# Mutational trials of a minibinder against a Rhodobacterales DUF1850 domain-containing protein

Target sequence: MGSNTHKFGTWRLAFLAGLLLLPYAAVSEPAVDNLCIYQGYSDTVLAKYSPDRSGVFSLSFVHSVSLTPVVDVYEIRPAGIHQVAEIFEAHGAGLPSFDGDVGETGWRFENGKFIVEMDREFQRIQLRIQREYLNTLHIAEQKIILADFEAKSIGLQICRK

Starting binder sequence: MQELAIEILKMILKYLKEMEDKDNFHPDENLLASGKKVAKSIDKDTEEAKEVVKEFEEIYNKFREKEQ

In silico complex, binder last:
């Protein structure tokens, strides 16, 4: 009779331990602010995008002569937008086939790309739009051709919902 | 590797020169920042290294003057 109650007590202890672990697993996703596109230097909103939880977005352009994209990588952070890399495609003979890190410089070569690492803070990114450069925003697996806003220039800035 | 740094800087120079040659170019501060960082990593031990760094410094100053 009392031994059966002890079995139930053991089950309750395991259940409570499981509950304690569940709250840790239920820690909410970090909230990341939105990215707004403004017309020129104004506060007129052209679009608003929700980043994924990484807070990463990129801006690319393709120079018509080279047809090689240049990609600027940014992170949305509480204090502003931080450029964390600029990436160039590597084409041509004589380039190394291995990944390389040039120590104190913060740049590397990886998978046919030159990656210059940095940390440059912006409150607002001001971008001239030219259709021939194919200025493109990449955010949360979306691809936005910025010339389609039909604005000569835009601003990118953190905004709230 | 010094050879790799020289190749990166040559690529950045190619983009900056192509932008400079157009009437409506607008210098990208990101390209200039990247080039400055790479140029600092280059040892000027060869004539090739000296020339590429010199070329970058010249175009960097041209873009900075237009920004002012």
């Amino acid at each position: 009779m009392g031994s059966n109650t002890h079995k139930f007590g053991t089950w309750r202890l395991a259940f409570l331990a499981g509950l304690l672990l569940l709250p840790y697993a239920a820690v909410s996703e970090p909230a990341v602010d939105n990215l707004c596109i403004y017309q020129g230097y104004s506060d007129t909103v052209l679009a608003k995008y929700s980043p994924d939880r990484s807070g990463v977005f990129s801006l690319s352009f393709v120079h018509s002569v080279s047809l090689t994209p240049v990609v600027d990588v940014y992170e949305i952070r509480p204090a502003g937008i931080h450029q964390v890399a600029e990436i160039f495609e590597a084409h041509g003979a004589g380039l190394p086939s291995f990944d390389g890190d040039v120590g104190e410089t913060g740049w590397r070569f990886e998978n046919g790309k030159f990656i210059v690492e940095m940390d440059r803070e912006f409150q607002r990114i001001q971008l001239r739009i030219q259709r021939e450069y194919l200025n493109t925003l990449h955010i949360a697996e979306q691809k936005i051709i910025l010339a389609d806003f039909e604005a000569k220039s835009i601003g990118l800035q953190i905004c709230r919902k | 590797m010094q050879e790799l740094a020289i190749e990166i800087l040559k690529m950045i120079l190619k983009y900056l020169k192509e932008m400079e040659d157009k009437d409506n170019f607008h210098p990208d501060e990101n390209l200039l920042a990247s080039g400055k960082k790479v140029a600092k990593s280059i040892d000027k031990d060869t004539e090739e290294a000296k020339e590429v760094v010199k070329e970058f410094e010249e175009i960097y100053n041209k873009f900075r003057e237009k920004e002012q």

All structures and binding effects described here, however plausible, are computed predictions rather than measurements.

## Trial 1

For binding to the target, I8V+E29R+L31G is predicted to be detrimental. In binder helix 1, the shorter V8 keeps target F114 and trades W107 for F109. In helix 2, R29 forfeits the salt bridge to target R120, and G31 replaces packing against target F88 with a backbone hydrogen bond to E86. Reduced aromatic packing and the charge reversal could both contribute. The starting design remains the parent sequence.

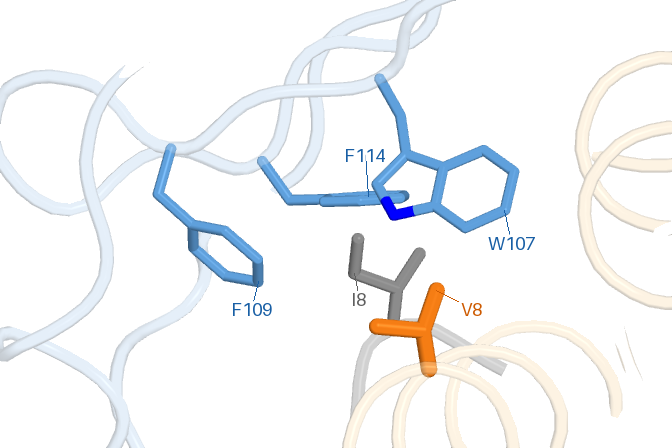
I8V is shown with the old side chain in gray, the new one in orange and target W107, F109 and F114 in blue. Here and below, any dashes link polar atoms that lie close in one sampled model; the discussion ignores those that don't recur across predictions.

## Trial 2

Following E18P, the binder is predicted to bind much more weakly. In the parent sequence, E18 of helix 1 hydrogen-bonds to and packs against target H63. The variant cannot be placed reliably on the target. Proline lacks the amide hydrogen needed for helical hydrogen bonding, so a distorted helix is a plausible cause. The mutation is discarded.

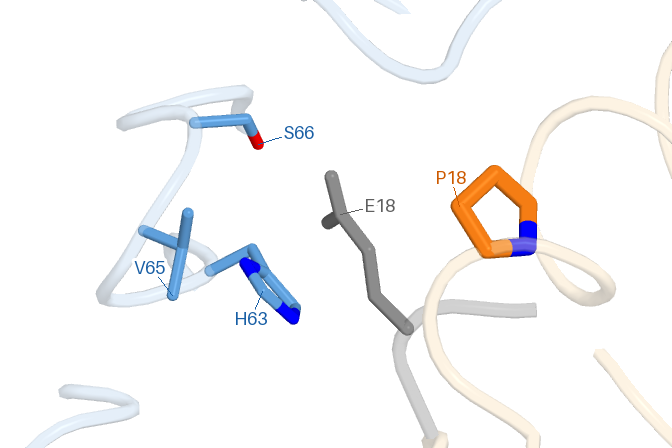
E18P is shown near target H63, V65 and S66.

## Trial 3

With E7K+E18K+S41M, predicted affinity falls far below that of the parent sequence. Originally, binder E7 only grazes target L95 and F114, E18 engages H63, and S41 in helix 2 packs against T105 and hydrogen-bonds to W107. The variant reverses two charges and removes that hydroxyl, but without a dependable model of its complex the cause stays unresolved. None of the mutations is kept.

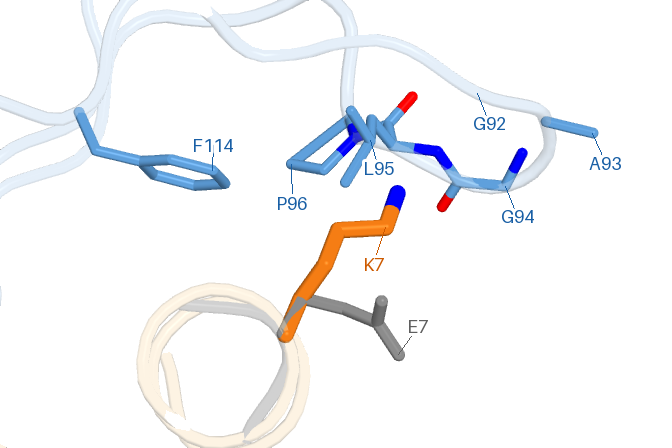
E7K, with the variant overlaid on the earlier design's pose, is shown near target G92 to P96 and F114.

## Trial 4

If the binder acquires M11I, the complex is expected to be more stable. Residue 11 in helix 1 exchanges packing on target F88 and F114 for contact with T68. In helix 2, binder H26 gains a hydrogen bond to target Y74 and packs against F122 and I125, while binder Y15 loses its packing on H63. The compact, branched isoleucine may let the helices settle differently, which would put part of the benefit far from the mutation. M11I enters the parent sequence.

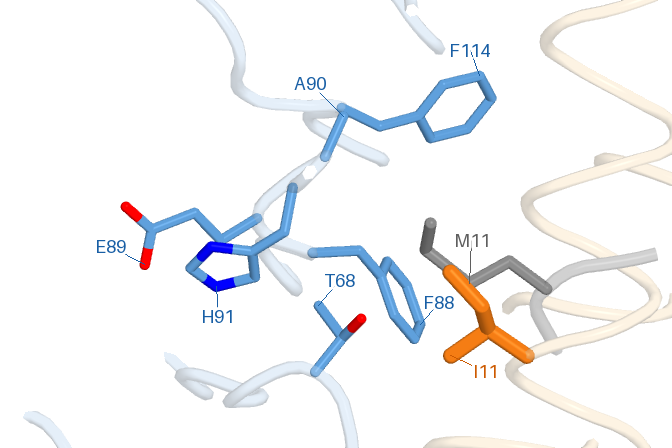
M11I is shown with target T68, F88, E89, A90, H91 and F114.

## Trial 5

The binder with L4Q+I8L+K37I is predicted to outbind the parent sequence. Q4 adds target L95, F98 and W107 to the F109 and F114 contacts of leucine. L8 reaches target F88 and W107 as well as F114. In helix 2, I37 gives up a hydrogen bond to the backbone of target E117, keeps V116 and gains G106 and M118. Binder E7 also gains a hydrogen bond to the target H91 backbone. Fuller coverage of this largely nonpolar surface probably helps, although no single mutation can be credited. All three are carried forward.

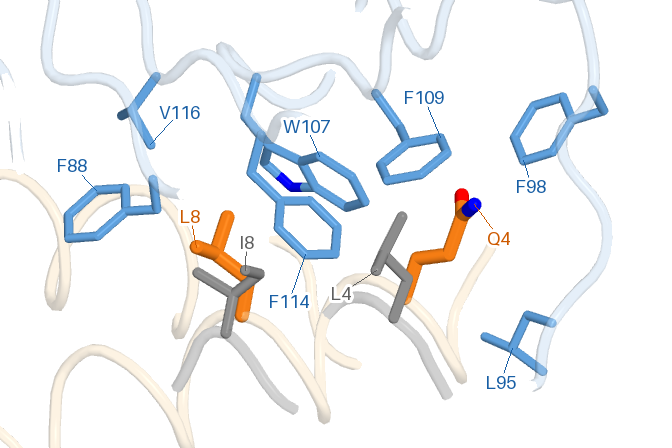
L4Q and I8L are shown with target F88, L95, F98, W107, F109, F114 and V116.

## Trial 6

After E18G, predicted affinity is about the same. Glycine loses the hydrogen bond to target H63 and the packing against H63 and L67, with no lasting contact in their place. These interactions therefore seem dispensable, which supports a backbone explanation for the effect of E18P. The parent sequence retains E18.

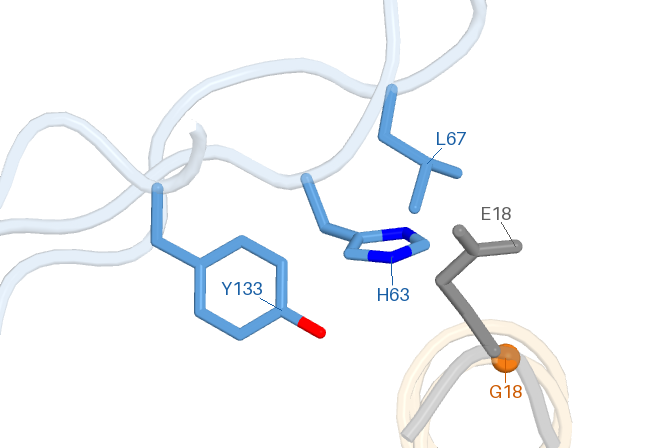
E18G is shown near target H63, L67 and Y133.

## Trial 7

In the model, A5I+F25I+S34D is strongly detrimental to binding. In the parent sequence, A5 packs against target W107, F25 only brushes R128, and S34 hydrogen-bonds to E86 while packing against F88 and V116. No reliable binding mode emerges for the variant. Aspartate would put a negative charge beside target E86, and isoleucine could crowd W107, but neither explanation is tested separately. The mutations are dropped.

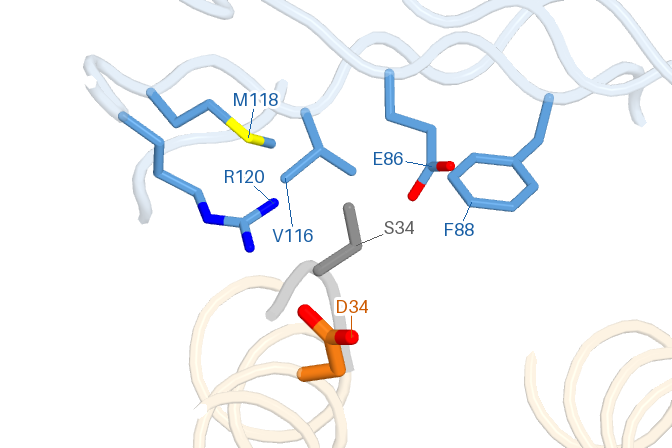
S34D, with the variant overlaid on the earlier design's pose, is shown with target E86, F88, V116, M118 and R120.

## Trial 8

Following M1Y+L8K+I11L, modelled binding is much weaker. At the binder's N terminus, Y1 packs against target V102, T105 and W107 instead of F98. K8 keeps F114 and hydrogen-bonds to the target E89 backbone, but loses F88 and W107. L11 barely reaches target H91, whereas I11 packs against F88, H91 and F114 in the parent sequence. A charge among aromatic rings and looser packing at position 11 are plausible causes. The parent sequence is unchanged.

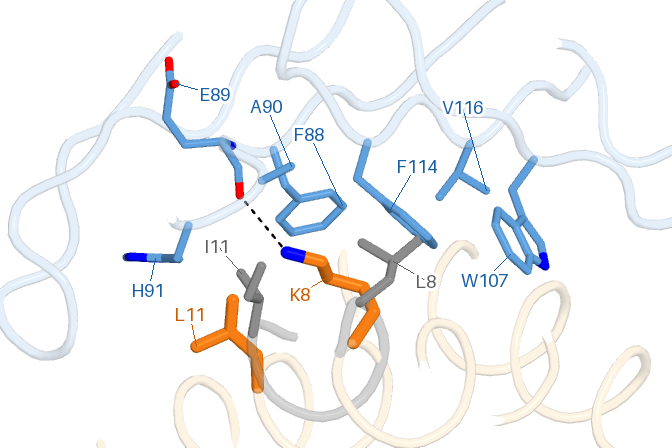
L8K and I11L are shown with target F88, E89, A90, H91, W107, F114 and V116.

## Trial 9

With Y15H+M19L+N24Q, predicted affinity roughly matches that of the parent sequence. In helix 1, H15 keeps target L67 and V70, trades F61 for F88, and replaces hydrogen bonds to the H63 and T68 backbones with one to H63. L19 packs against target H63 rather than F61 and Y133. In the binder's loop, N24 only skims target R128 and Q130, whereas the longer Q24 hydrogen-bonds to Q130 and packs against Y133. Gains and losses may cancel, and the variant is not adopted.

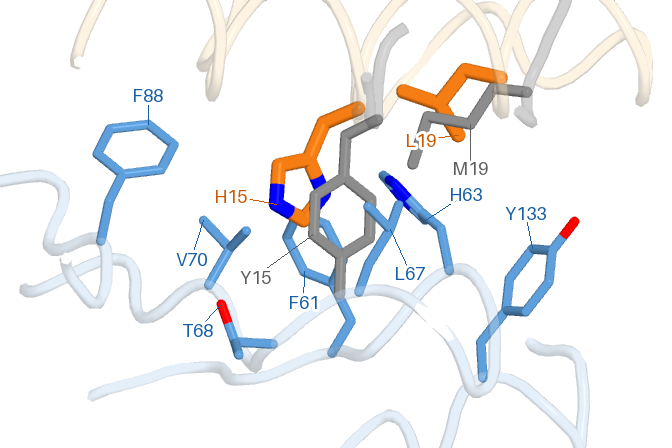
Y15H and M19L are shown with target F61, H63, L67, T68, V70, F88 and Y133.

## Trial 10

Assuming the binder acquires L8M, the complex is predicted to be less stable. Methionine contacts the same target residues as leucine (F88, W107 and F114), but binder I11 loses its packing against F88. The contacts explain this result only in part. The flexible, unbranched side chain may fit the aromatic cluster less well and unsettle its neighbor. L8 is retained.

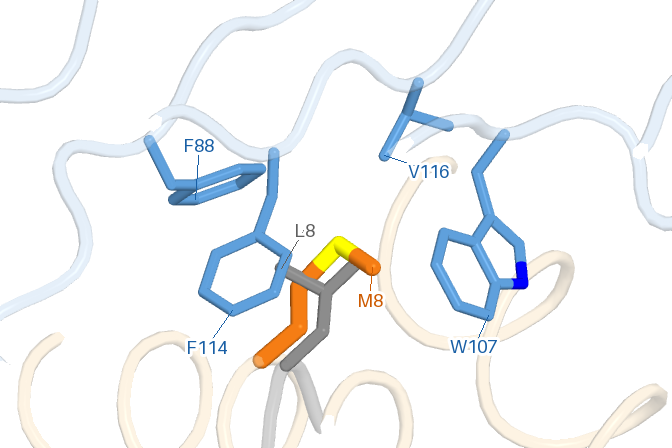
L8M is shown with target F88, W107, F114 and V116.

## Trial 11

The binder with K14A+N30H+S41Y is predicted to underperform the parent sequence by a wide margin. A14 in helix 1 loses a hydrogen bond to the target S66 backbone and most of its contact with L67. In helix 2, N30 hydrogen-bonds to target D72, Y74 and R120, whereas H30 keeps only the Y74 bond and packs against D72, Q83 and F122. Y41 still packs on target T105 but no longer hydrogen-bonds to W107. Larger rings apparently fail to replace these polar interactions, though the effects are not separated. The variant is set aside.

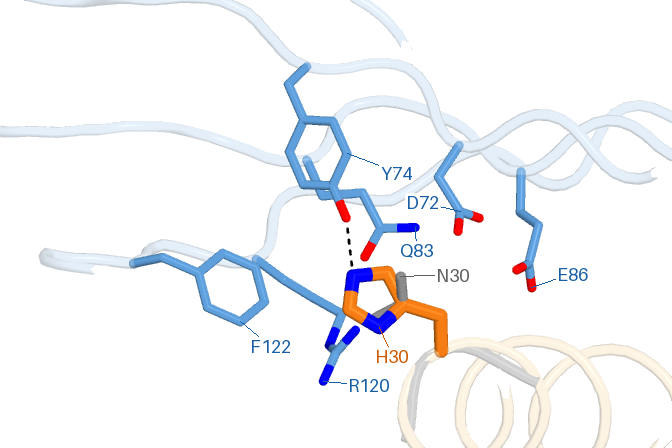
N30H is shown with target D72, Y74, Q83, E86, R120 and F122.

## Trial 12

After E18Y, computed affinity is essentially unchanged. Like glutamate, tyrosine hydrogen-bonds to target H63 and packs against H63 and L67, and it also reaches Y133. The extra contact brings no evident benefit, again suggesting that this side chain contributes little. The parent sequence stays as it is.

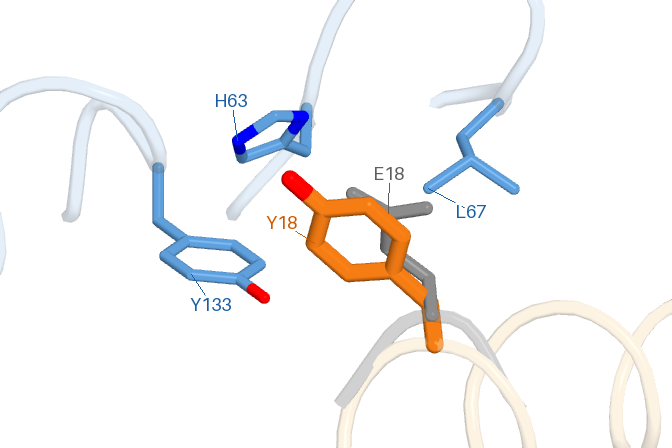
E18Y is shown with target H63, L67 and Y133.

## Trial 13

For binding to the target, L8A+Y15K+N30E is predicted to be highly detrimental. A8 keeps target F88 and F114 but loses W107. K15 retains target V70 and the hydrogen bond to the T68 backbone, but gives up F61, H63 and L67. E30 hydrogen-bonds only to target Y74 and brings a negative charge close to D72. Repulsion there and thinner packing along helix 1 may both matter. None of the three is carried forward.

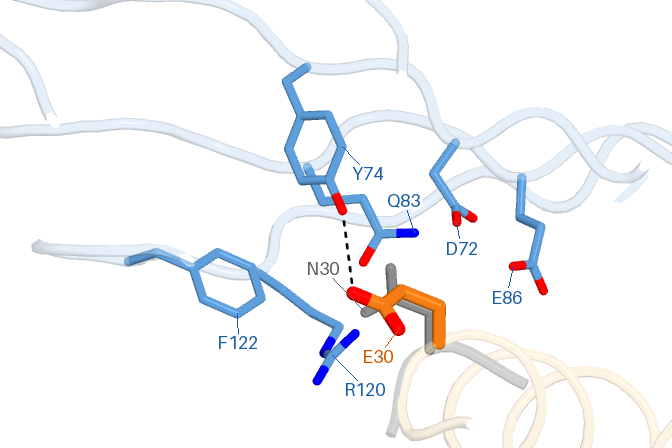
N30E is shown with target D72, Y74, Q83, E86, R120 and F122.

## Trial 14

Following E18I, the binder is expected to bind about as strongly as before. Isoleucine packs against target H63 but loses the hydrogen bond to it and the L67 contact. Binder K14 also loses its bond to the target S66 backbone, so neither hydrogen bond appears essential. E18 remains in the parent sequence.

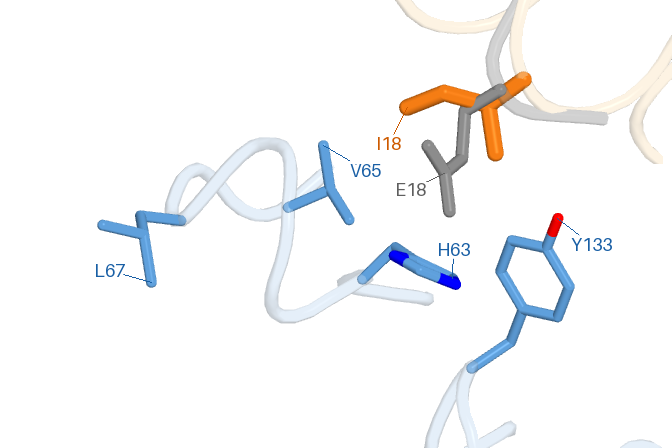
E18I is shown with target H63, V65, L67 and Y133.

## Trial 15

With E7W+L8V+K14S, modelled affinity is close to that of the parent sequence. W7 exchanges the hydrogen bond to the target H91 backbone and the F114 contact for packing against T68, A90, A93 and L95. V8 keeps target F88 and F114 but loses W107, and S14 leaves S66 and L67 without finding another partner. The broad indole surface may offset the losses, so valine cannot be assumed neutral on its own. The mutations are not retained.

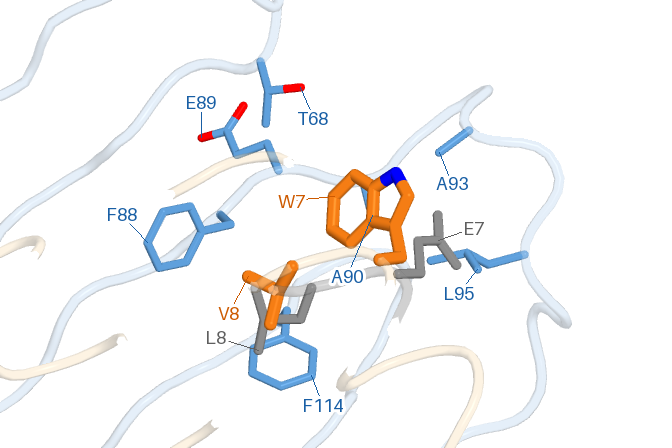
E7W and L8V are shown with target T68, F88, E89, A90, A93, L95 and F114.

## Trial 16

If the binder acquires K22G, the complex is predicted to be about as stable as before. K22, in the loop after helix 1, only grazes target H63 and E132, and glycine makes no persistent contact. There is presumably little interaction to lose. The parent sequence keeps K22.

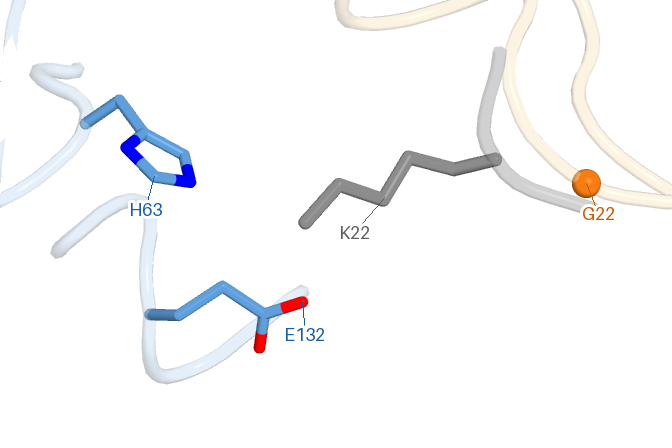
K22G is shown near target H63 and E132.

## Trial 17

The binder with Y15H+N24Q+P27A is predicted to outbind the parent sequence. H15 packs against target L67, V70 and F88, giving up tyrosine's F61 contact and its hydrogen bonds to the target backbone. Q24 hydrogen-bonds to target Q130 and the R128 backbone and packs against Y133. In helix 2, A27 packs against target F61, whereas proline has no stable contact. Binder D23 gains a salt bridge to target R128, and H26 reaches L127.

Removing proline may let the loop and the start of helix 2 sit closer to the target. However, this variant differs from that of trial 9 both in carrying A27 and in keeping M19, so P27A is not isolated. All three mutations are adopted.

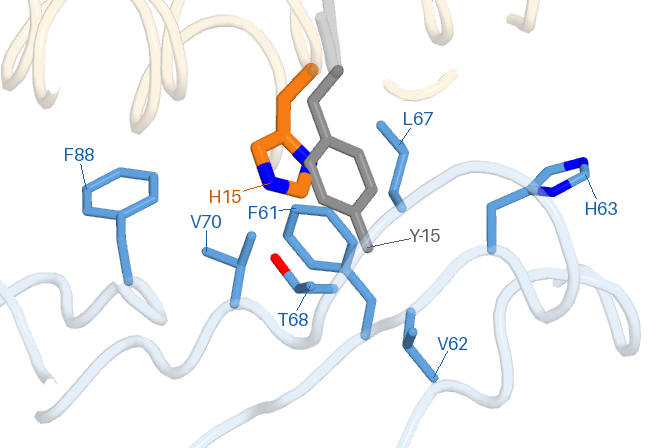
Y15H is shown with target F61, V62, H63, L67, T68, V70 and F88.

## Final design and target preferences

The best design overall carries L4Q+I8L+M11I+Y15H+N24Q+P27A+K37I. Its interface is modelled with confidence, and it is predicted to bind far better than the starting design.

Final binder sequence: MQEQAIELLKIILKHLKEMEDKDQFHADENLLASGKIVAKSIDKDTEEAKEVVKEFEEIYNKFREKEQ

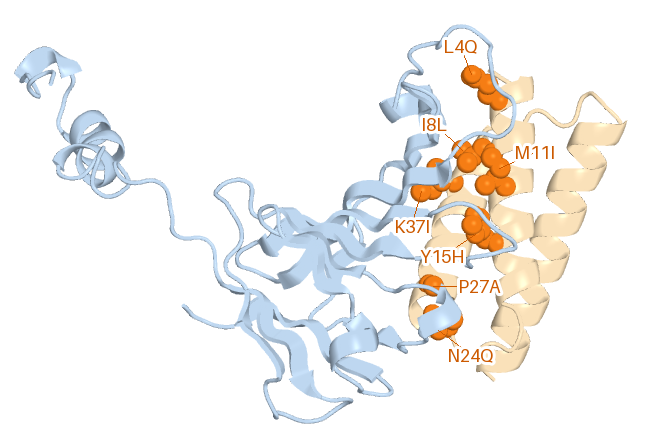
The final complex is shown with the target in pale blue, the binder in pale orange and the side chains that differ from the start as orange spheres.

The predictions favor close, mostly nonpolar packing over target F88, W107, F109 and F114. Binder L8 and I11 are the best-supported choices, each preferred to methionine in a single substitution. Q4, A5 and I12 complete this surface, with I37 beside it on target V116 and M118. At position 15, either tyrosine or histidine covers target L67 and V70.

Along helix 2, the favored designs keep small, neutral hydrogen-bonding residues: N30 for target D72, Y74 and R120, S34 for E86, and S41 for W107. Binder H26 engages target Y74, F122, I125 and L127, while D23 and Q24 bind around R128 and Q130, and M19 and A27 cover F61. Support for these choices comes from contacts and combined mutations only.

Positions 18 and 22 appear to demand little of their side chains, but the predictions argue against proline at 18. They also suggest avoiding acidic residues at 30 and 34, bulky rings at 30 and 41, and lysine or alanine at 8, although each of these is tried only alongside other mutations.